Engineer: The target is a DUF4440 domain-containing protein from Lactiplantibacillus, with this sequence: MTNKDVLALYRTYNQAMAARDVVTLNHLLTPSFTLTHMTGYQQSRAEWLSQIKDGTMGYQASKEHHVTIDQIDTAHWHLVGQNLVTASVYGGAVQDWPLTSEMQLAVVNGQLQILTAVVTTY

The starting minibinder is: MREEIERIIEEMREVAKDDRYGLFMALQARQLLKAGNLDGILQSAETAKERPEMRGSEEFDELVDRLEAAAEAAR

The predicted pose of the binder on its target:
Amino acid sequence: MTNKDVLALYRTYNQAMAARDVVTLNHLLTPSFTLTHMTGYQQSRAEWLSQIKDGTMGYQASKEHHVTIDQIDTAHWHLVGQNLVTASVYGGAVQDWPLTSEMQLAVVNGQLQILTAVVTTY
Amino acid sequence: MREEIERIIEEMREVAKDDRYGLFMALQARQLLKAGNLDGILQSAETAKERPEMRGSEEFDELVDRLEAAAEAAR
Repeated sequence: MTNKDVLALYRTYNQAMAARDVVTLNHLLTPSFTLTHMTGYQQSRAEWLSQIKDGTMGYQASKEHHVTIDQIDTAHWHLVGQNLVTASVYGGAVQDWPLTSEMQLAVVNGQLQILTAVVTTY
Repeated sequence: MREEIERIIEEMREVAKDDRYGLFMALQARQLLKAGNLDGILQSAETAKERPEMRGSEEFDELVDRLEAAAEAAR
């Protein structure tokens, strides 16, 4: 696994998110995955995917602006990605959200997966 | 009590204008209130006060203080 594999996974994650493809997302995330919103509110994998499926997190598009990837060891990476995400969140109007995603990724049972995501704005 | 929290949240949304953090916080707080999750609202208020990069206008920050107080009183 290289930084190129991590970048490909990040792009698949954003494409799946924008398509509301919870099946693909479920495959990319560890069972214990958490997403922490910019407010500090932390969601489990189940809560976040449920909210994508029901439209509470109503993602529509994601445009990549910048990505930095650092390999921590043979099986762990840290990624900081900046994407302009078009979404209706929490029943609000559809708008563009400049989001920074800070991610920890690992190879788990031979598969690259996302352990955590912390989301802020840029 | 919940009506007061709801009014504070609506005012936060209006005052946030183009502030993405403030708008997201207000929208999330409205969802949390609907779900009865006052602890989540309190956590978001504490986070906003602890992180200088997440501070809004003085008017918005005063609303965050009022939100925290109202949510604490309702808990």

Analyst: All structures and binding outcomes here are predictions, with no experimental measurements behind them.

Engineer: Would ordering Q28N give me a better predicted binder?

Analyst: No, a worse one. On the binder's second helix, Q28 hydrogen-bonds to target T39 and Y90 and rests against Y41. Asparagine keeps the bonds but loses Y41, so its shorter reach probably costs it, even though binder Y21 gains contact with target T121. The starting design remains the template, the best so far.

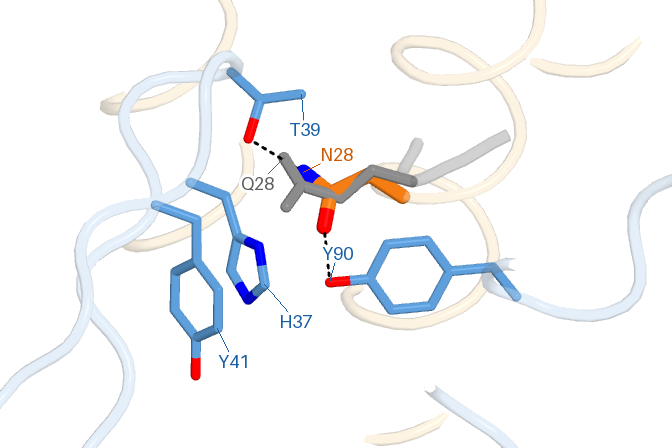
Q28N beside target T39, Y41 and Y90, with the old side chain gray, the new one orange and target residues blue. The close-ups each come from a single predicted structure, whose polar contacts are dashed; the text goes by what most predictions agree on, which may be fewer bonds.

Engineer: Does Q43L+S44K improve predicted binding?

Analyst: No, it is far worse. Both original residues sit on the third helix, Q43 grazing target T39, G40 and Y41, and S44 grazing T39. The variant has no reliable bound structure, so I can't tell which substitution is responsible.

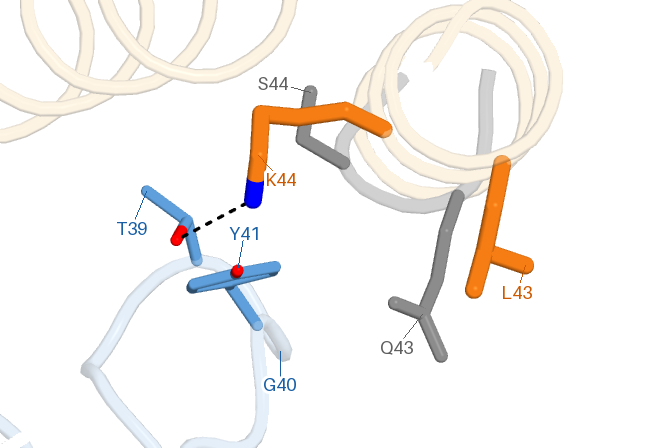
Q43L+S44K near target T39, G40 and Y41.

Engineer: Is L32K+Q43S expected to hurt or help?

Analyst: It hurts badly, again leaving the binding arrangement uncertain. Binder L32 lies against target Y41. A charged lysine may suit that aromatic surface poorly, but serine also replaces the lightly touching Q43.

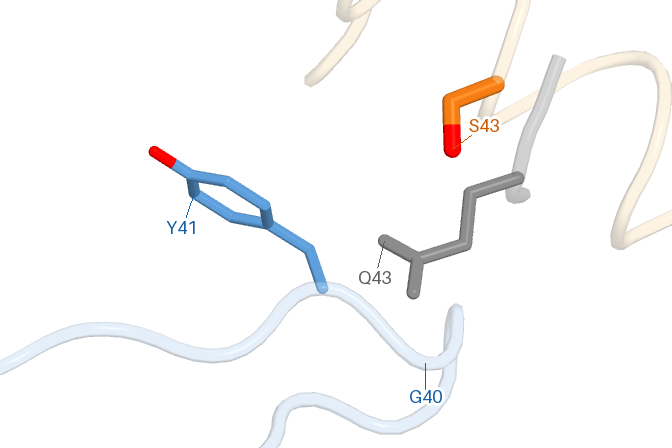
Q43S near target G40 and Y41.

Engineer: Imagine the template with L23A+Q28N. How would its predicted affinity compare?

Analyst: Much lower, with no dependable placement on the target. Q28N alone costs less, which implicates L23A in the further drop. That second-helix leucine touches target W97, and alanine may leave too little bulk to support the interface or the binder's fold.

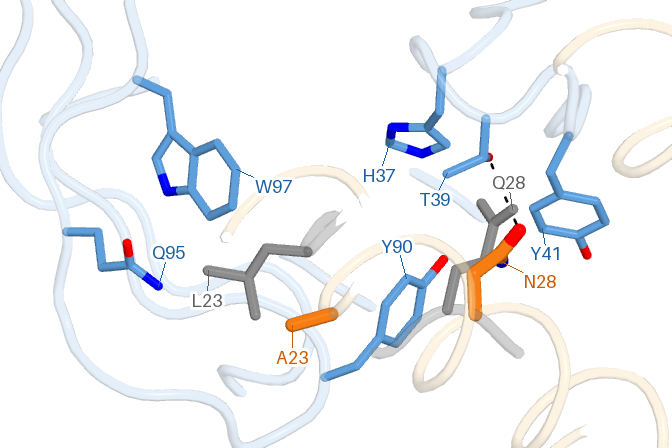
L23A+Q28N with target T39, Y41, Y90 and W97.

Engineer: How would Q43A change the modelled interaction?

Analyst: It likely wouldn't. Glutamine's faint contacts with target T39, G40 and Y41 disappear, so they seem dispensable here. The template stays.

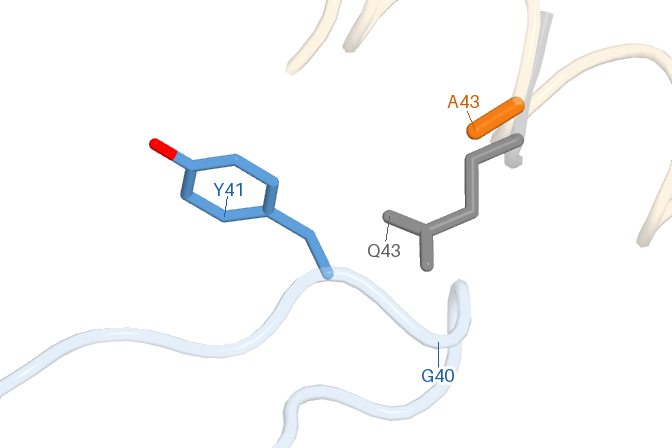
Q43A near target G40 and Y41.

Engineer: Is the predicted interaction reinforced by Y21F+L23M?

Analyst: No, it is left about as it is. On the second helix, F21 keeps tyrosine's contact with target M38 and adds T39, while M23 loses steady contact with W97. The effects may offset each other, or both may be small.

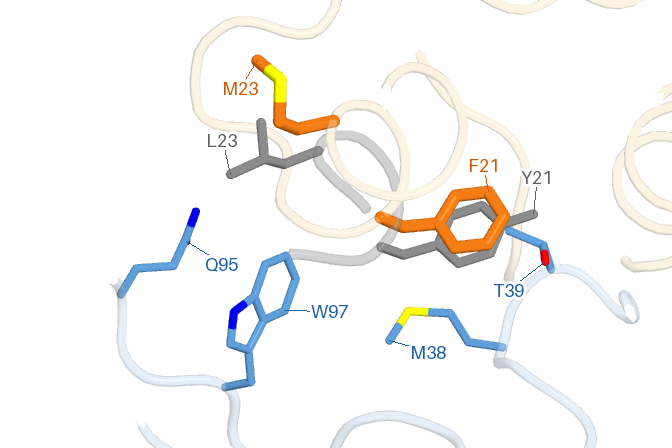
Y21F+L23M with target M38, T39 and W97.

Engineer: Would R20Y+L27A+Q43Y give me a better predicted binder?

Analyst: No, a worse one. On the second helix, Y20 meets target W97 and P98 as arginine does, while A27 keeps Y90 but loses G92. Y43 settles against target G40, and binder T47 loses its packing on target T39. Thinner packing may explain the decline, but no substitution is isolated.

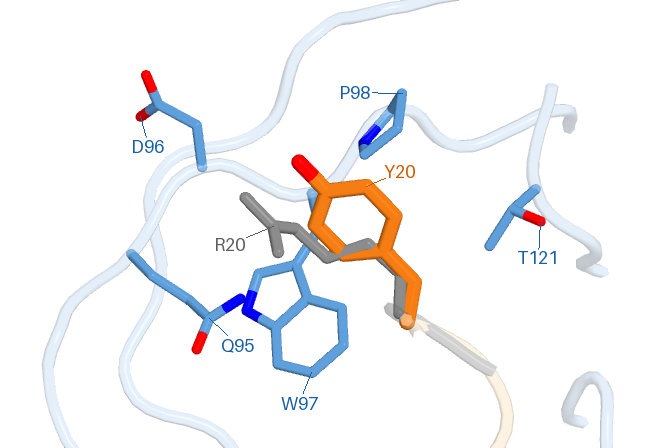
R20Y beside target W97 and P98.

Engineer: Does Q28L+R30V make it a better binder in the predictions?

Analyst: No, a worse one. L28 still fits against target T39, Y41 and Y90, but cannot form glutamine's hydrogen bonds. Binder R30's slight contact with target Y90 and G91 goes, as does binder L27's with Y90. Position 28 probably needs a polar tip as well as reach, though R30V may contribute.

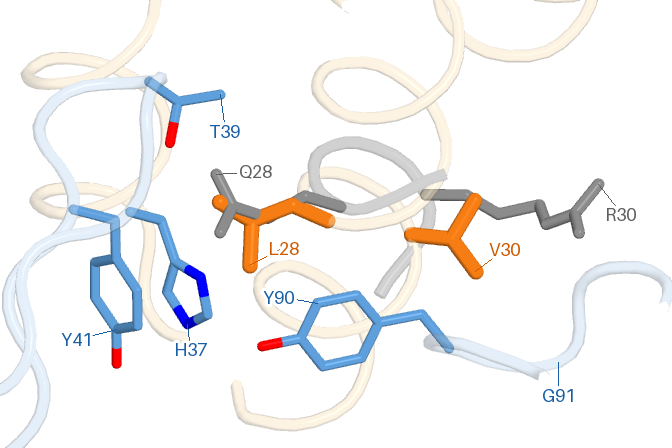
Q28L+R30V with target T39, Y41, Y90 and G91.

Engineer: Say whether Q28E hurts or helps predicted binding.

Analyst: It helps. Glutamate matches glutamine's length, preserving the hydrogen bonds to target T39 and Y90 and the contact with Y41. Its carboxylate may accept those bonds more strongly, and binder Y21 gains a hydrogen bond to the backbone of target T121. This becomes the template.

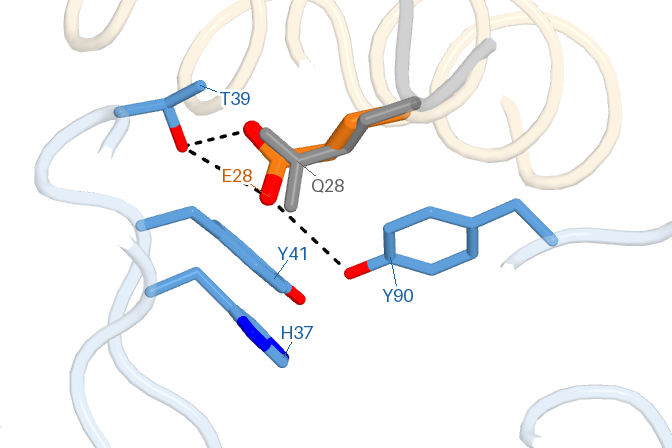
Q28E beside target T39, Y41 and Y90.

Engineer: How would expected affinity compare with G40F+Q43T added?

Analyst: It is lower. Replacing the binder's third-helix glycine with phenylalanine builds up contact with target Y41, and binder R51 gains a hydrogen bond to target M38's backbone. However, T43 loses the bond that Q43 makes to target G40's backbone in this template. That loss or crowding by the ring could be responsible.

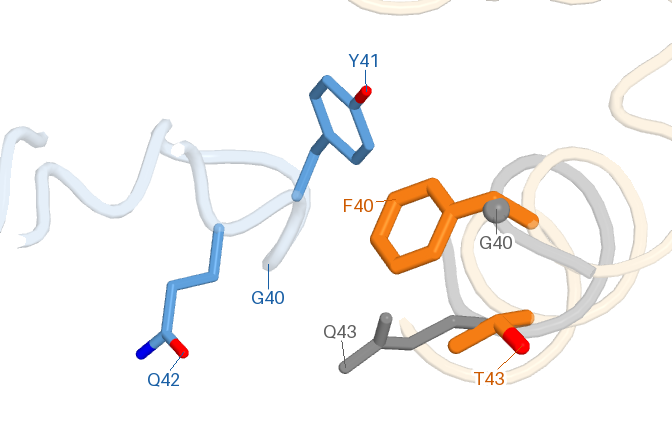
G40F+Q43T near target G40, Y41 and Q42.

Engineer: How would L32I+S44I change the predicted interaction?

Analyst: It would strengthen it. I32 keeps leucine's contact with target Y41, while I44 nestles against T39 and Y41, where serine only skims T39. Filling that space with a nonpolar side chain is a plausible cause, though the pair comes together.

Elsewhere, binder Y21 trades its T121 hydrogen bond for contact with W97, binder Q43 and R51 gain contacts, and binder L23 and L27 lose target W97 and G92, respectively. Both substitutions join the template.

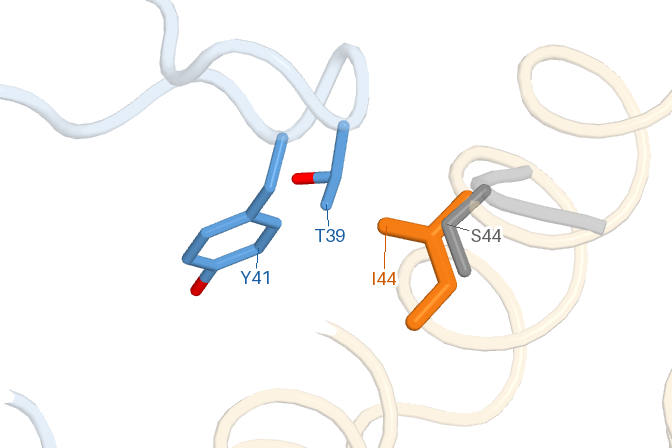
S44I beside target T39 and Y41.

Engineer: Is modelled binding likely to be reinforced by Q43N+I44S+T47L?

Analyst: No, it is severely undermined. N43 keeps the backbone bond to target G40 but stops packing there. S44 gives up isoleucine's close fit against T39 and Y41, and binder L47, also on the third helix, keeps G40 but loses T39. Together they probably loosen that helix's hold.

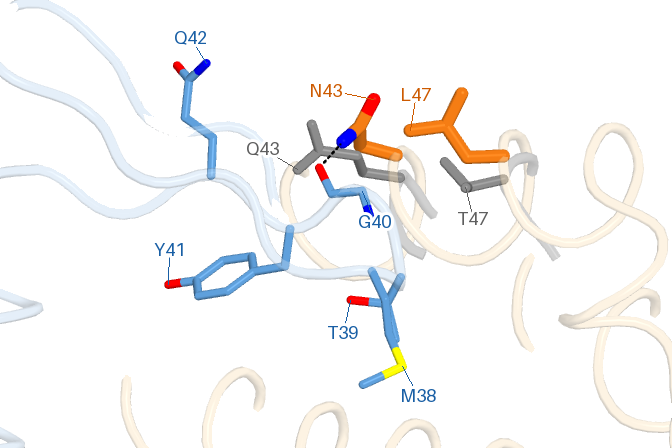
Q43N+T47L near target T39, G40 and Y41.

Engineer: Would ordering M54F give me a better predicted binder?

Analyst: No, an equivalent one. In a binder loop, phenylalanine lies against target M38 and T39, which methionine hardly reaches. Meanwhile, binder Q43 shifts from target G40 to the backbone of Q42. The added contact brings no clear gain, and the template stays.

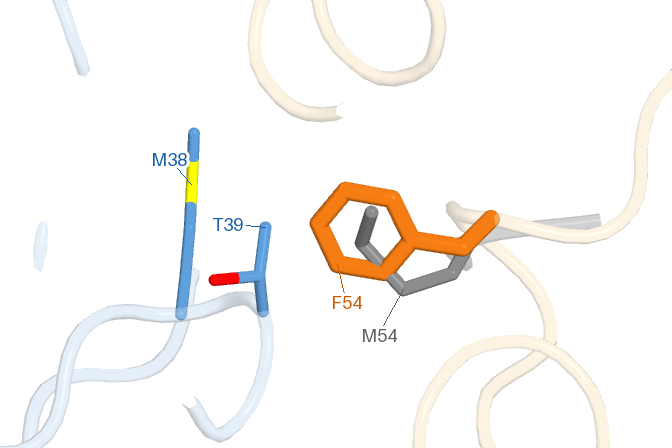
M54F beside target M38 and T39.

Engineer: Does R20A+F24D+G40R improve predicted binding?

Analyst: No, it is far worse, with no trustworthy complex. In the template, binder F24 sits among target H37, M38, T39, V89, Y90 and W97, a largely nonpolar pocket that should disfavor aspartate. That is my main suspect. But alanine also removes the side chain that bonds to target D96's backbone and touches W97 and P98, while R40 adds bulk near Y41.

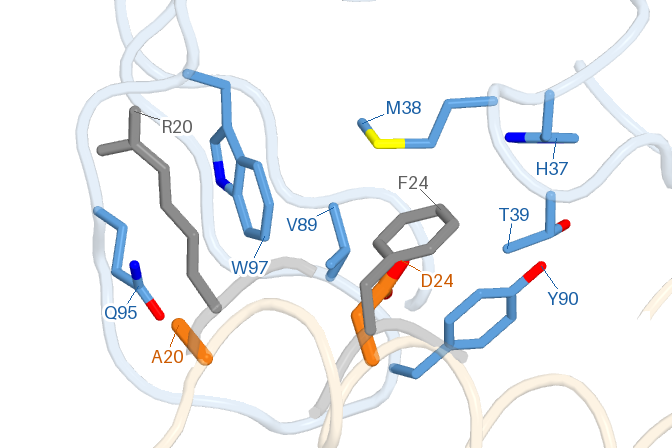
R20A+F24D with target H37, M38, T39, V89, Y90 and W97.

Engineer: Does A35K hurt or help, by prediction?

Analyst: Neither. Alanine on the second helix has no stable target contact, whereas lysine forms a salt bridge with target E47. Water may compete with that pairing and limit its value. The template is unchanged.

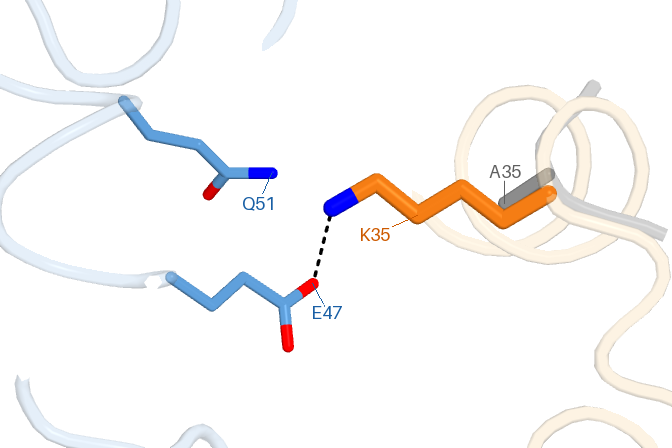
A35K near target E47 and Q51.

Engineer: Imagine a version differing only by Q31D+G56I. How would its computed affinity compare?

Analyst: It is higher, and becomes the template. On the second helix, D31 keeps glutamine's contact with target Y90 and adds a hydrogen bond to Q51, although it approaches the like-charged E47. Binder loop position 56 makes no steady contact before or after. Binder M25 loses target T39, and Q43 loses target G40. The new bond may help, but these mixed contacts don't fully explain the gain.

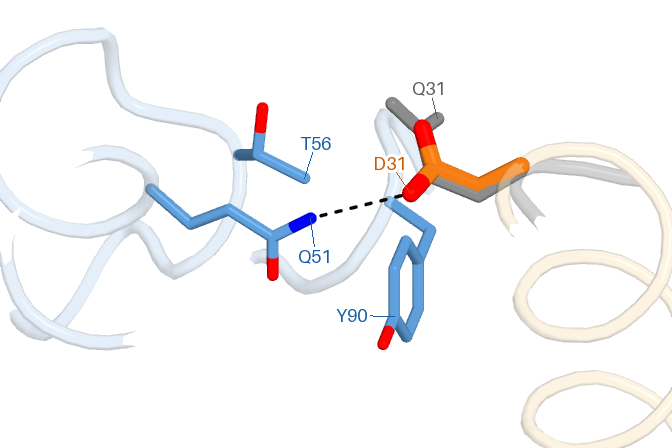
Q31D near target Q51, T56 and Y90.

Engineer: How would Y21Q+N37L change the modelled interaction?

Analyst: It would weaken it greatly. Binder Y21 lies against target M38, W97 and T121. Glutamine keeps M38 and hydrogen-bonds to T121, but loses W97. Binder loop position 37 only brushes target Y41 either way.

Binder M25 regains target T39, R30 bonds to target Y90's backbone, and D31 no longer crowds E47, yet none of this compensates. Losing the aromatic ring may matter most, though N37L could disturb the loop.

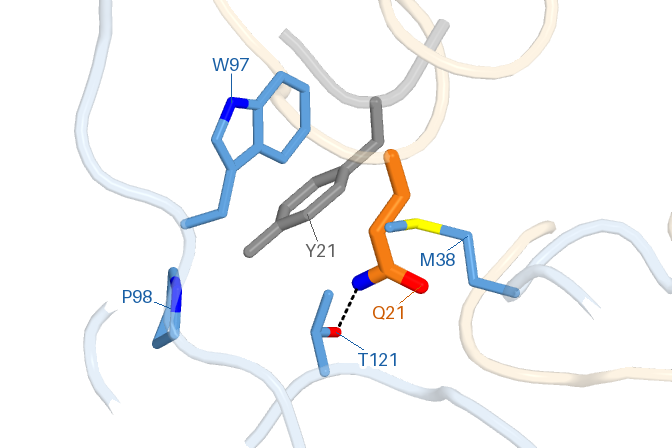
Y21Q with target M38, W97 and T121.

Engineer: Is predicted binding reinforced by A35K+Q43K+M54F?

Analyst: Yes, and this becomes the template. K35 forms the salt bridge to target E47, K43 trades a bond to Q42's backbone for contact with target G40, and F54 reaches M38 and T39. Binder M25 regains T39, while E28 loses its Y90 hydrogen bond and binder T47 loses target G40.

A35K and M54F are each neutral on the earlier template, so the gain could come from Q43K, the combination or the changed surroundings. For example, K35 might now offset the repulsion between binder D31 and target E47.

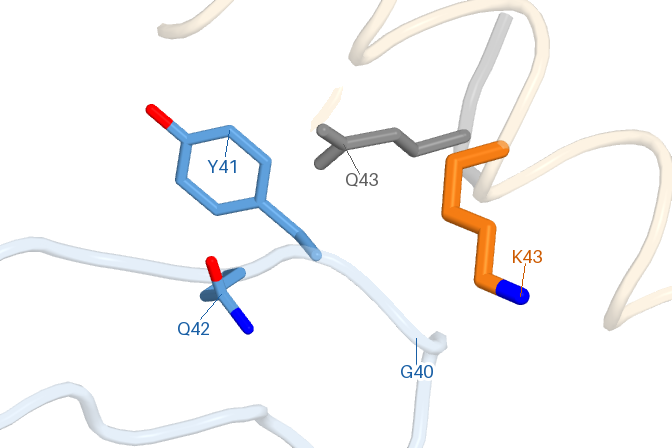
Q43K near target G40, Y41 and Q42.

Engineer: Would R20F+L27F+E53N give me a better predicted binder?

Analyst: No, a worse one. F20 touches target W97 and P98 but loses arginine's hydrogen bond to D96's backbone. F27 keeps Y90 and adds G92, while N53, in a binder loop, loses glutamate's bond to target T121. Binder E28 recovers its Y90 bond, but the lost polar contacts may outweigh these gains.

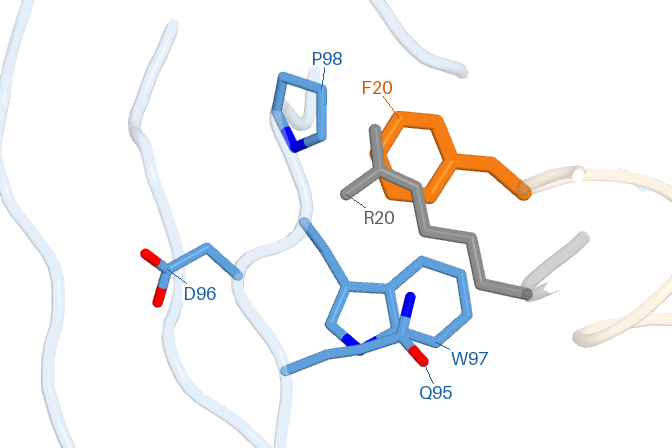
R20F beside target D96, W97 and P98.

Engineer: Which design is best overall?

Analyst: The one carrying Q28E+Q31D+L32I+A35K+Q43K+I44 in place of serine, along with M54F+G56I. It is predicted to bind far better than the start, with a confidently modelled interface. Its sequence is: MREEIERIIEEMREVAKDDRYGLFMALEARDILKKGNLDGILKIAETAKERPEFRISEEFDELVDRLEAAAEAAR

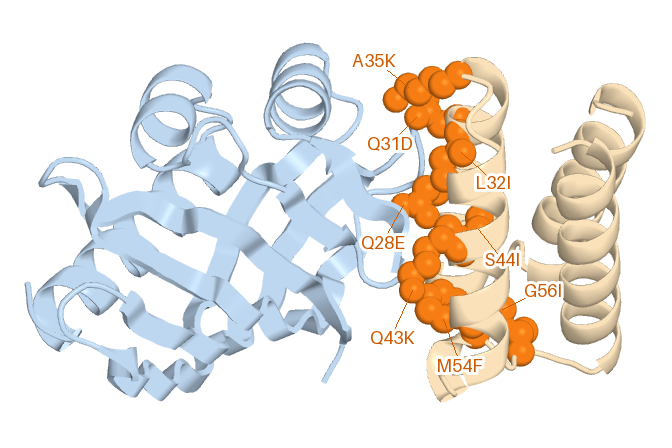
The final complex, with the target pale blue, the binder pale orange and side chains that differ from the start as orange spheres.

Engineer: What does this target want from a binder?

Analyst: The predictions favor an aromatic anchor at binder position 24, within the pocket lined by target M38, V89, Y90 and W97, and another ring at 21. Position 28 does best with glutamate, long enough to reach target Y41 and polar enough to bond to T39. Nonpolar side chains at 32 and 44 cover target Y41, while binder T47 holds target T39.

Around that core, they favor keeping binder R20 and E53 for hydrogen bonds to target D96 and T121, and bulk at binder positions 23 and 27. Binder D31, K35, K43 and F54 appear useful in combination.

They argue against shortening position 28 or removing its polar tip, putting charge at 24, 32 or 44, and trading hydrogen bonds for bulk. Much of this rests on combined substitutions, and an added contact alone does not ensure better predicted binding.